Substitutions in a nanobody against a DNA repair methyltransferase

The target is a methylated-DNA--protein-cysteine methyltransferase from Actinomycetes, or possibly one domain of it. The site combines a helical surface with neighboring loops, including an acidic stretch near the C-terminus.

Target sequence: MNDELHERIRAVIADVPAGTVATYGDVAALSGAPSPRMVGRALAEDGHDLPWHRILRANGTPAPHLLHEQLERLRAEGVLADGEKVDLRKYRWRPDGDEPGEDEPPGLF

Starting nanobody: EVQLVESGGGLVQPGGSLRLSCAASGFTFVLSNSIHWVRRAPGKGEELVARIVLYSGRTYYADSVKGRFTISADISKNTAYLQMNSLRVEDTAVYYCARGIVFRSGGVLISNFDHWGQGTLVTVSS

Structure prediction before any mutation:
Amino acid sequence: MNDELHERIRAVIADVPAGTVATYGDVAALSGAPSPRMVGRALAEDGHDLPWHRILRANGTPAPHLLHEQLERLRAEGVLADGEKVDLRKYRWRPDGDEPGEDEPPGLF
Amino acid sequence: EVQLVESGGGLVQPGGSLRLSCAASGFTFVLSNSIHWVRRAPGKGEELVARIVLYSGRTYYADSVKGRFTISADISKNTAYLQMNSLRVEDTAVYYCARGIVFRSGGVLISNFDHWGQGTLVTVSS
Repeated sequence: MNDELHERIRAVIADVPAGTVATYGDVAALSGAPSPRMVGRALAEDGHDLPWHRILRANGTPAPHLLHEQLERLRAEGVLADGEKVDLRKYRWRPDGDEPGEDEPPGLF
Repeated sequence: EVQLVESGGGLVQPGGSLRLSCAASGFTFVLSNSIHWVRRAPGKGEELVARIVLYSGRTYYADSVKGRFTISADISKNTAYLQMNSLRVEDTAVYYCARGIVFRSGGVLISNFDHWGQGTLVTVSS
């Protein structure tokens, strides 16, 4: 993984808003990484200053070794789990606001 | 050094055209980003002119510029553009480029901006 790709992955993860989540696959698609595994590698190598707790597996579960801490941080941001699973339909970040053709006035800071 | 740099402003007659550019330096646009053009006329507040969400290519335009202005981006060049056609005296302003994200919270669309350019002056007069 080259430095440019690594920084793109980090930038996407840093963008995930509090109160939302993304999957490793979402981050890969948004950063141009060729696989979700490369996202996991980037987090393992250099993810300590990122909101890593907002990144979930495709089925809505935390990484196994961080389960308790990840869910606890998510709860503090209003993201609730059913057992070990976060409902992605409810909490998954939609970078385009997921409303086709909507012309609402832009949000604020 | 991390910055956005606008260019392409200048003096133009009514009915003319200009193309503004916004180049990122020290960081790279990613698909999660949105790029905005905001303008401030002398003695007036800020108006959001246009926005593009890079992931979907979806755009927004203020009613005052619809049909005349077009926002676009070329991620491979780390640059966004504002094509301004059929310019009017009322379009005279400093134009700023801003990078951020867009999301919904409780049904409300929110834009968070984390980088702004220094602005480029567009003057439309005879």

All structures and binding outcomes here are computational estimates, with nothing measured. Numbering is sequential along each chain and follows no antibody scheme. Each candidate is compared with the parent sequence, meaning the best design up to that point.

In the starting model, the nanobody's CDR1 lies against the target's helices, hydrogen bonding to Asp15 and touching Leu30. CDR2 meets target Leu30 and Asp96, while CDR3 covers target Pro17 and Trp93 and reaches the acidic stretch.

The first candidate changes binder Leu31 to Ile and Gly107 to Leu, and is expected to hurt binding badly. In the parent, Leu31 of CDR1 rests against target Leu30 and their backbones share a hydrogen bond, while Gly107 of CDR3 has no consistent partner. The variant cannot be placed reliably on the target, and either substitution could be responsible.

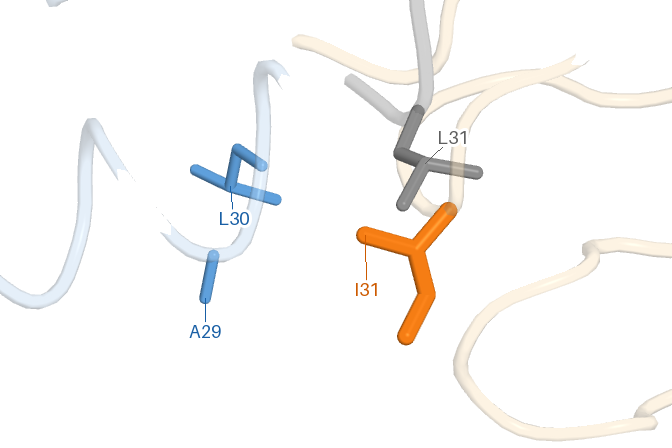
Binder Leu31 to Ile, with the old side chain in gray, the new one in orange, and target Ala29 and Leu30 in blue. Dashes in these pictures mark polar contacts in a single prediction; the text goes by what most predictions agree on, which may be fewer bonds.

Changing binder Val53 to Ile and Asn112 to Met is expected to hurt. Val53 in CDR2 sits against target Asp96, whereas Asn112 in CDR3 makes no regular contact. A longer side chain might crowd Asp96, but the paired change yields no dependable complex in which to check that.

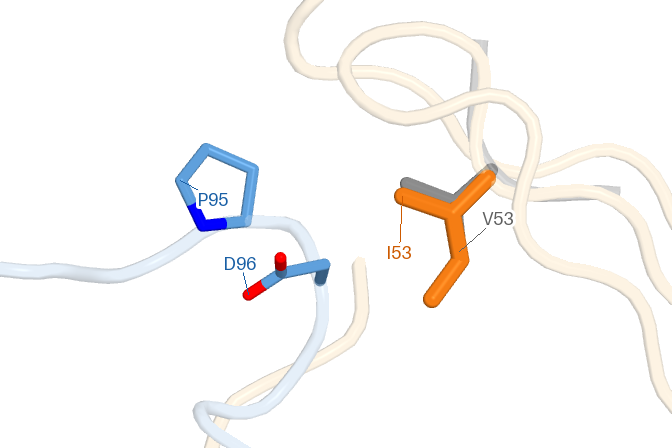
Binder Val53 to Ile beside target Pro95 and Asp96.

Binder Arg58 to Lys together with Phe113 to Leu is expected to help. Arg58 in CDR2 only grazes target Asp96 and Asp98, whereas the lysine hydrogen bonds to the backbone of target Glu99. Position 113 in CDR3 has no lasting contact either way. Elsewhere, the binder picks up target Pro105, Pro106 and Gly107, though its Arg104 stops packing against target Gly97. The shorter cation may fit the acidic loop better, but the credit belongs to the pair, and both enter the parent sequence.

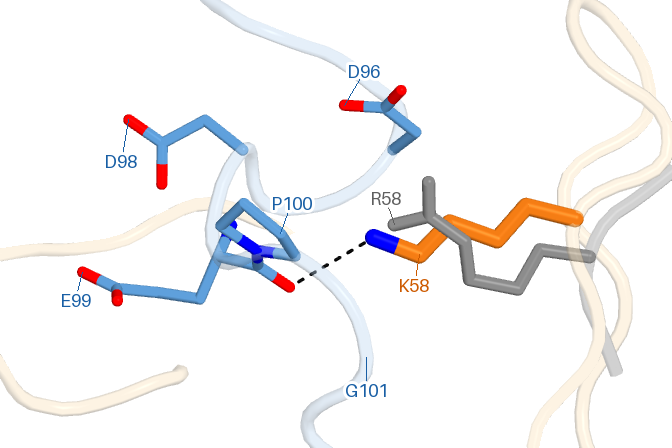
Binder Arg58 to Lys near target Asp96, Asp98 and Glu99.

With binder Leu31 to Gln, the expected harm is large. Leucine offers target Leu30 a nonpolar surface next to their backbone hydrogen bond, and the glutamine variant has no convincing bound arrangement. A polar amide is probably a poor partner for that hydrophobic side chain.

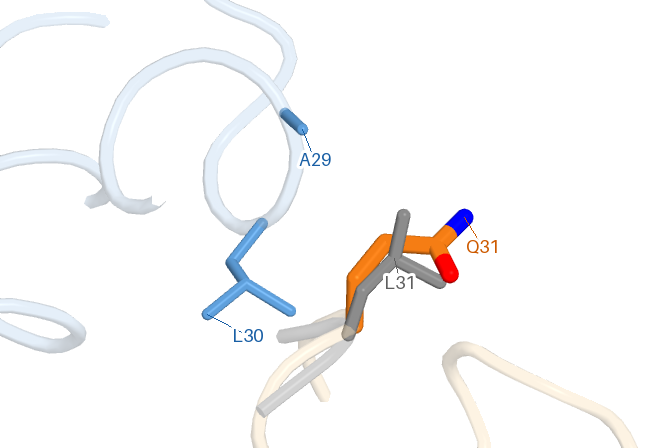
Binder Leu31 to Gln, overlaid on the parent's pose, with target Ala29 and Leu30.

Binder Ser32 to Thr is expected to hurt severely. This CDR1 serine hydrogen bonds to target Asp15 while tucked against Leu30 and Trp93. Threonine keeps the hydroxyl, yet the placement of the nanobody becomes uncertain, which suggests there is little room for an added methyl group.

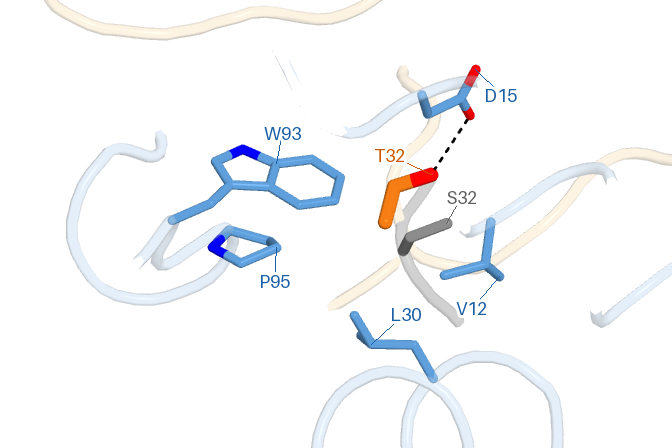
Binder Ser32 to Thr among target Asp15, Leu30 and Trp93.

The next candidate pairs binder Val53 to Ile with Phe103 to Leu and is expected to hurt a great deal. In the parent, Val53 touches target Asp96 and Phe103 of CDR3 lies against target Pro17. Aromatic rings pack well on proline, so losing the ring could matter, as could the added bulk at 53. No trustworthy complex emerges, and the effects cannot be separated.

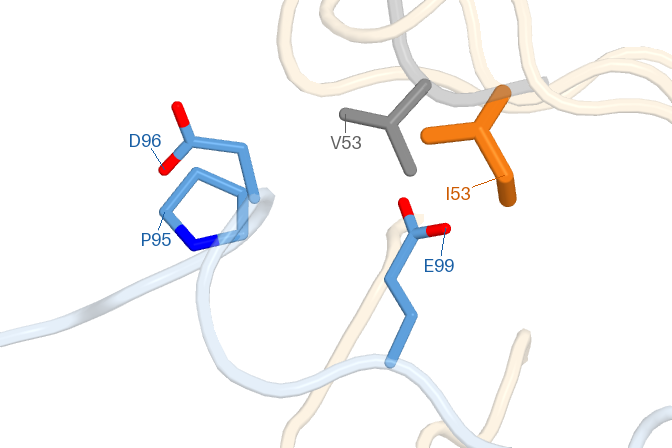
Binder Val53 to Ile with target Pro95, Asp96 and Glu99.

Taking binder Val53 to Ala is expected to help. Alanine still touches target Asp96, but the nanobody settles differently: its Ser56 gains a hydrogen bond to Asp96 and its Lys58 forms a salt bridge with target Asp98. Contacts with target Asp103, Pro105 and Gly107 are given up. The smaller side chain plausibly lets CDR2 seat better on the aspartates. Ala53 joins the parent sequence.

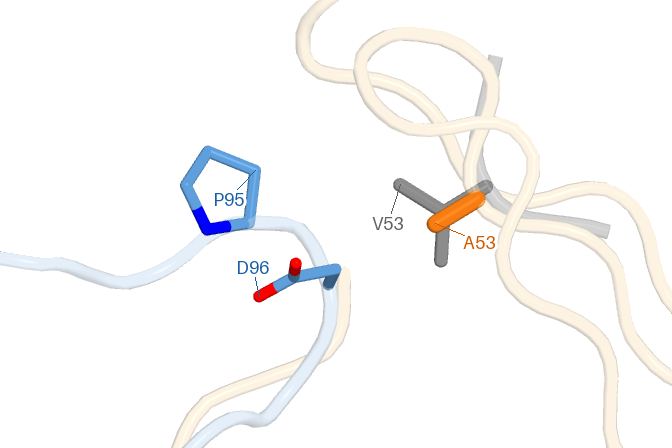
Binder Val53 to Ala beside target Pro95 and Asp96.

Binder Val30 to Arg, in CDR1, is expected to help. Valine leans on target Arg8 and Val12, while arginine lies along Ala11 and makes a salt bridge with Asp15. Binder Tyr55 also gains target Ala29, although packing is lost between binder Ser32 and target Val12 and between binder Ser56 and target Asp96. The new charge pair is the likely benefit, and Arg30 is carried forward.

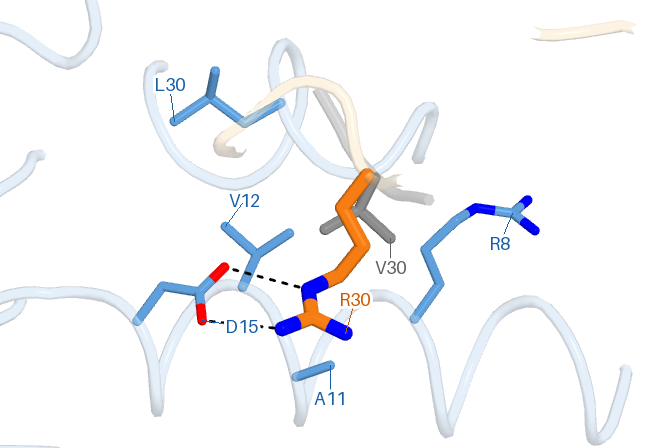
Binder Val30 to Arg with target Arg8, Ala11, Val12 and Asp15.

A change of binder Ile101 to Gln is expected to hurt. This CDR3 isoleucine spans target Asp15, Pro17 and Trp93. Glutamine keeps Asp15 and Trp93 but misses the proline, and binder Tyr55 comes away from target Ala29. The branched, nonpolar shape of isoleucine seems to fill this spot more completely.

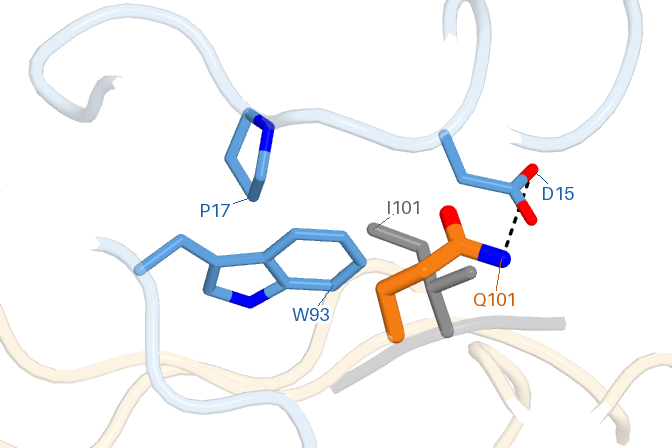
Binder Ile101 to Gln against target Asp15, Pro17 and Trp93.

Combining binder Arg30 to Phe with Ile101 to Leu is expected to hurt sharply. Phenylalanine cannot reproduce the salt bridge to target Asp15, and leucine moves the branch point of the side chain facing target Pro17 and Trp93. Both could contribute, but the modelled complex is too uncertain to show new contacts.

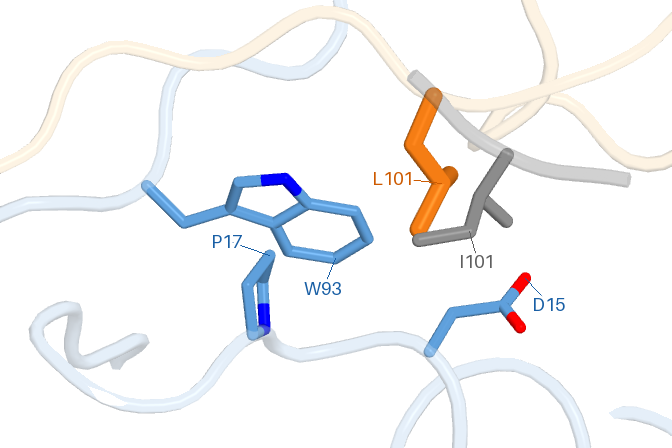
Binder Ile101 to Leu against target Asp15, Pro17 and Trp93.

For binder Ser32 to Asn, a large loss of binding is expected. Asparagine could in principle donate a hydrogen bond to target Asp15 as serine does, but this candidate finds no reliable position. Taken with the threonine result, that points to a size limit in the space bounded by target Asp15, Leu30 and Trp93.

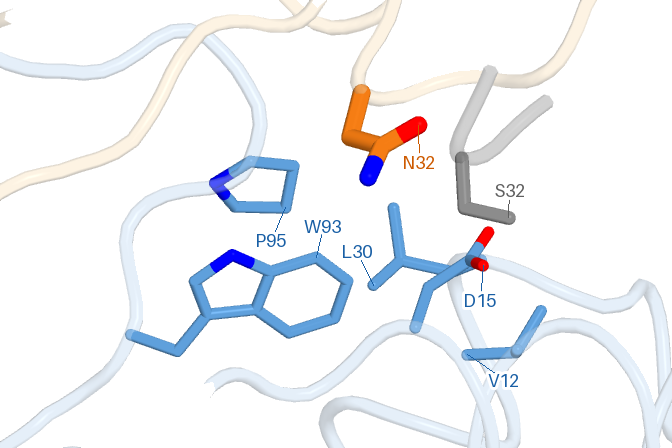
Binder Ser32 to Asn among target Asp15, Leu30 and Trp93.

Binder Arg104 to Ser is expected to hurt greatly. The CDR3 arginine hydrogen bonds to the backbone of target Gly97 and forms a salt bridge with Glu99. With serine the nanobody shifts, the new side chain merely brushes target Gly19 and Thr20, and binder Lys58 loses its packing against target Asp98. Holding this acidic loop probably takes reach and positive charge, and serine has neither.

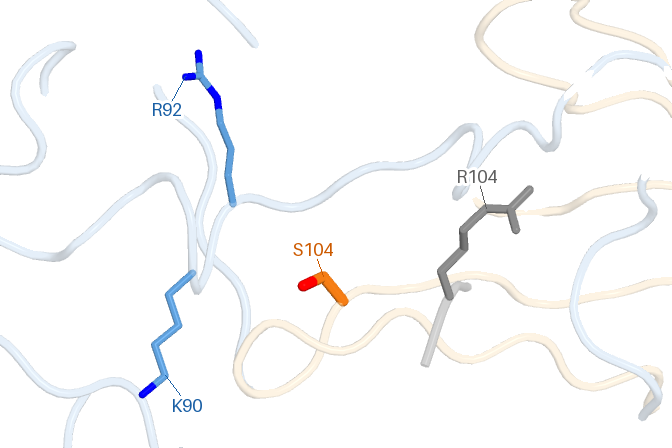
Binder Arg104 to Ser, with the parent overlaid on the new pose, near target Lys90 and Arg92.

Returning binder Arg30 to Val and Lys58 to Arg is expected to hurt. Valine trades the salt bridge with target Asp15 for its earlier contacts with Arg8 and Val12. Arg58 still pairs with target Asp98 but lacks the lysine's close packing against Asp96 and Asp98. Binder Leu31 regains its backbone hydrogen bond to target Leu30, apparently without making up the difference. The result agrees with the earlier gain from Arg30 alone and leaves the share of position 58 open.

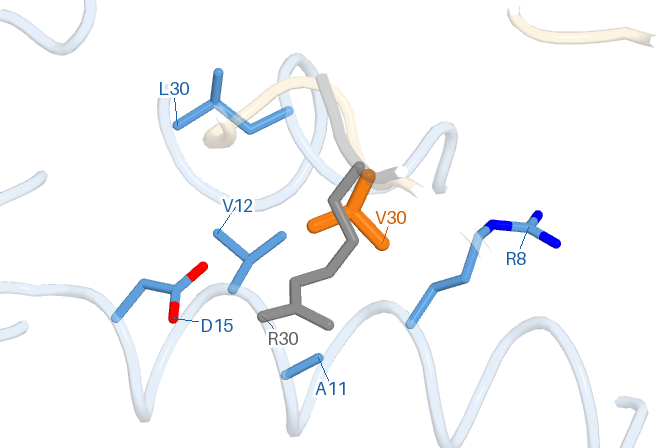
Binder Arg30 to Val with target Arg8, Ala11, Val12 and Asp15.

A candidate carrying binder Ser56 to Lys and Ile101 to Leu is expected to hurt. Ser56 in CDR2 is only marginally in touch with target Asp96, and lysine finds no stable partner despite the nearby acids. Leu101 retains target Asp15 and Trp93 but loses Pro17, just as glutamine does. That hints that shape matters at 101 beyond hydrophobicity, though the lysine may carry a cost too.

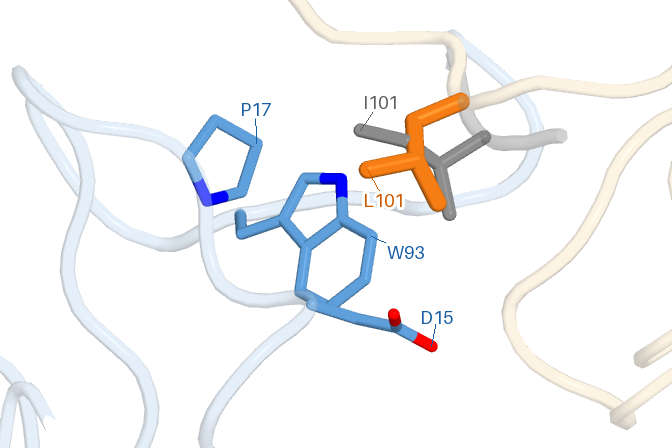
Binder Ile101 to Leu beside target Asp15, Pro17 and Trp93.

Binder Phe103 to Tyr is expected to hurt badly. The ring still meets target Pro17, but the nanobody moves, separating binder Tyr55 from target Ala29 and binder Val102 from target Asp96. The added hydroxyl may be hard to accommodate in the original orientation, although the contacts do not fully explain so large a drop.

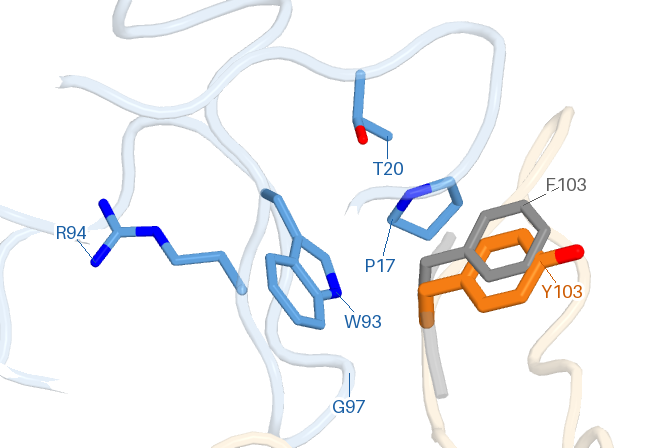
Binder Phe103 to Tyr near target Pro17, Thr20, Trp93 and Arg94.

Changing binder Ile101 to Phe is expected to do major harm. Where isoleucine fits against target Asp15, Pro17 and Trp93, phenylalanine leaves no well-defined complex. Glutamine and leucine both allow the nanobody to stay on the site, so the rigid ring is probably too bulky.

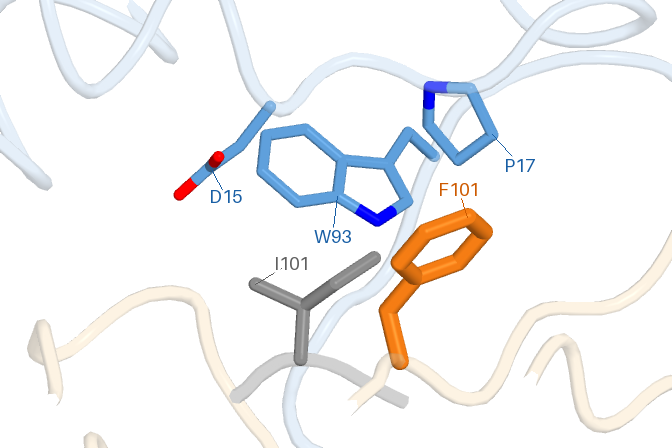
Binder Ile101 to Phe against target Asp15, Pro17 and Trp93.

Binder Leu31 to Thr plus Arg104 to Asn is expected to hurt severely. Threonine offers less nonpolar surface to target Leu30, and asparagine lacks the charge and length that arginine brings to target Gly97 and Glu99. The variant cannot be positioned with confidence. Both positions are sensitive when changed singly, so the loss cannot be assigned to just one.

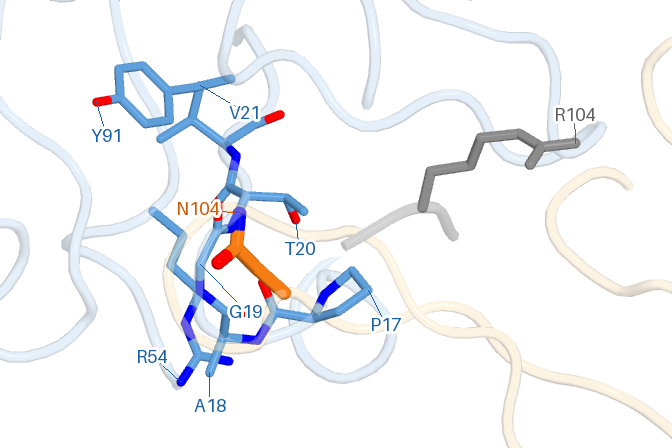
Binder Arg104 to Asn, overlaid on the parent's pose, with target Pro17, Gly19, Thr20 and Tyr91.

Binder Arg30 to Lys is expected to hurt a great deal. The positive charge survives, yet no credible bound arrangement results. Arginine's longer reach and flat guanidinium group may be what lets it lie over target Ala11 and pair with Asp15. That is only a partial explanation, since valine supports a defined complex with no salt bridge from this position.

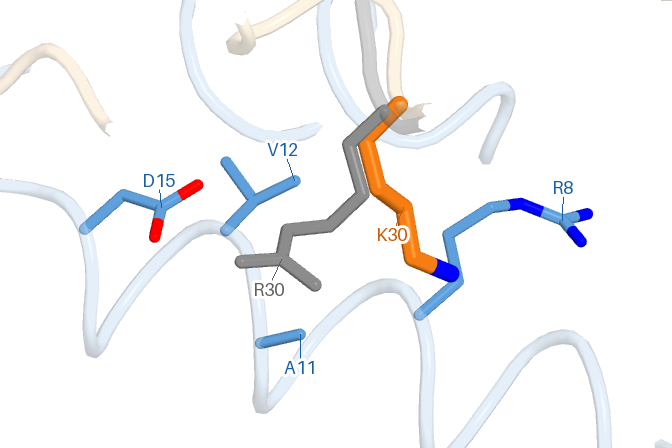
Binder Arg30 to Lys, overlaid on the parent's pose, with target Arg8, Ala11, Val12 and Asp15.

The best design of the series is therefore the parent sequence carrying Val30 to Arg, Val53 to Ala, Arg58 to Lys and Phe113 to Leu. It is predicted to bind far better than the starting nanobody, and its interface is modelled with confidence.

Final nanobody: EVQLVESGGGLVQPGGSLRLSCAASGFTFRLSNSIHWVRRAPGKGEELVARIALYSGKTYYADSVKGRFTISADISKNTAYLQMNSLRVEDTAVYYCARGIVFRSGGVLISNLDHWGQGTLVTVSS

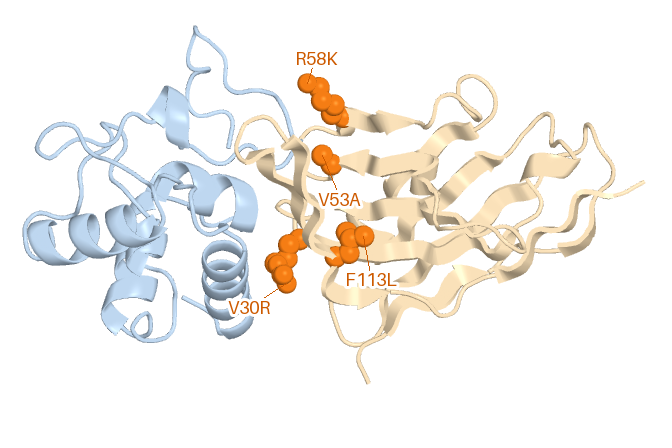
The whole final complex, with the target in pale blue, the binder in pale orange, and side chains that differ from the start as orange spheres.

On the target's helices, the predictions favor a binder that engages Asp15 through an arginine at 30 and a small serine at 32, with Leu31 giving target Leu30 a nonpolar partner. Binder Tyr55 adds packing against target Ala29, Leu30, Leu108 and Phe109, though no candidate tests it. Around target Pro17 and Trp93, they favor closely matched hydrophobic shapes, namely isoleucine at 101 and phenylalanine at 103, on either side of a backbone hydrogen bond from binder Val102 to Trp93.

Along the acidic loop, the predictions favor a small alanine at binder position 53 against target Asp96 and a long, positive arginine at 104 for target Gly97 and Glu99. Lysine at 58 suits target Asp98, although its benefit is never separated from that of binder Leu113. The things to avoid are extra bulk at 32, 101 and probably 53, a polar side chain at 31, and a short neutral one at 104. Even conservative substitutions call for caution here, since Ser32 to Thr, Phe103 to Tyr and Arg30 to Lys are each predicted to weaken binding greatly.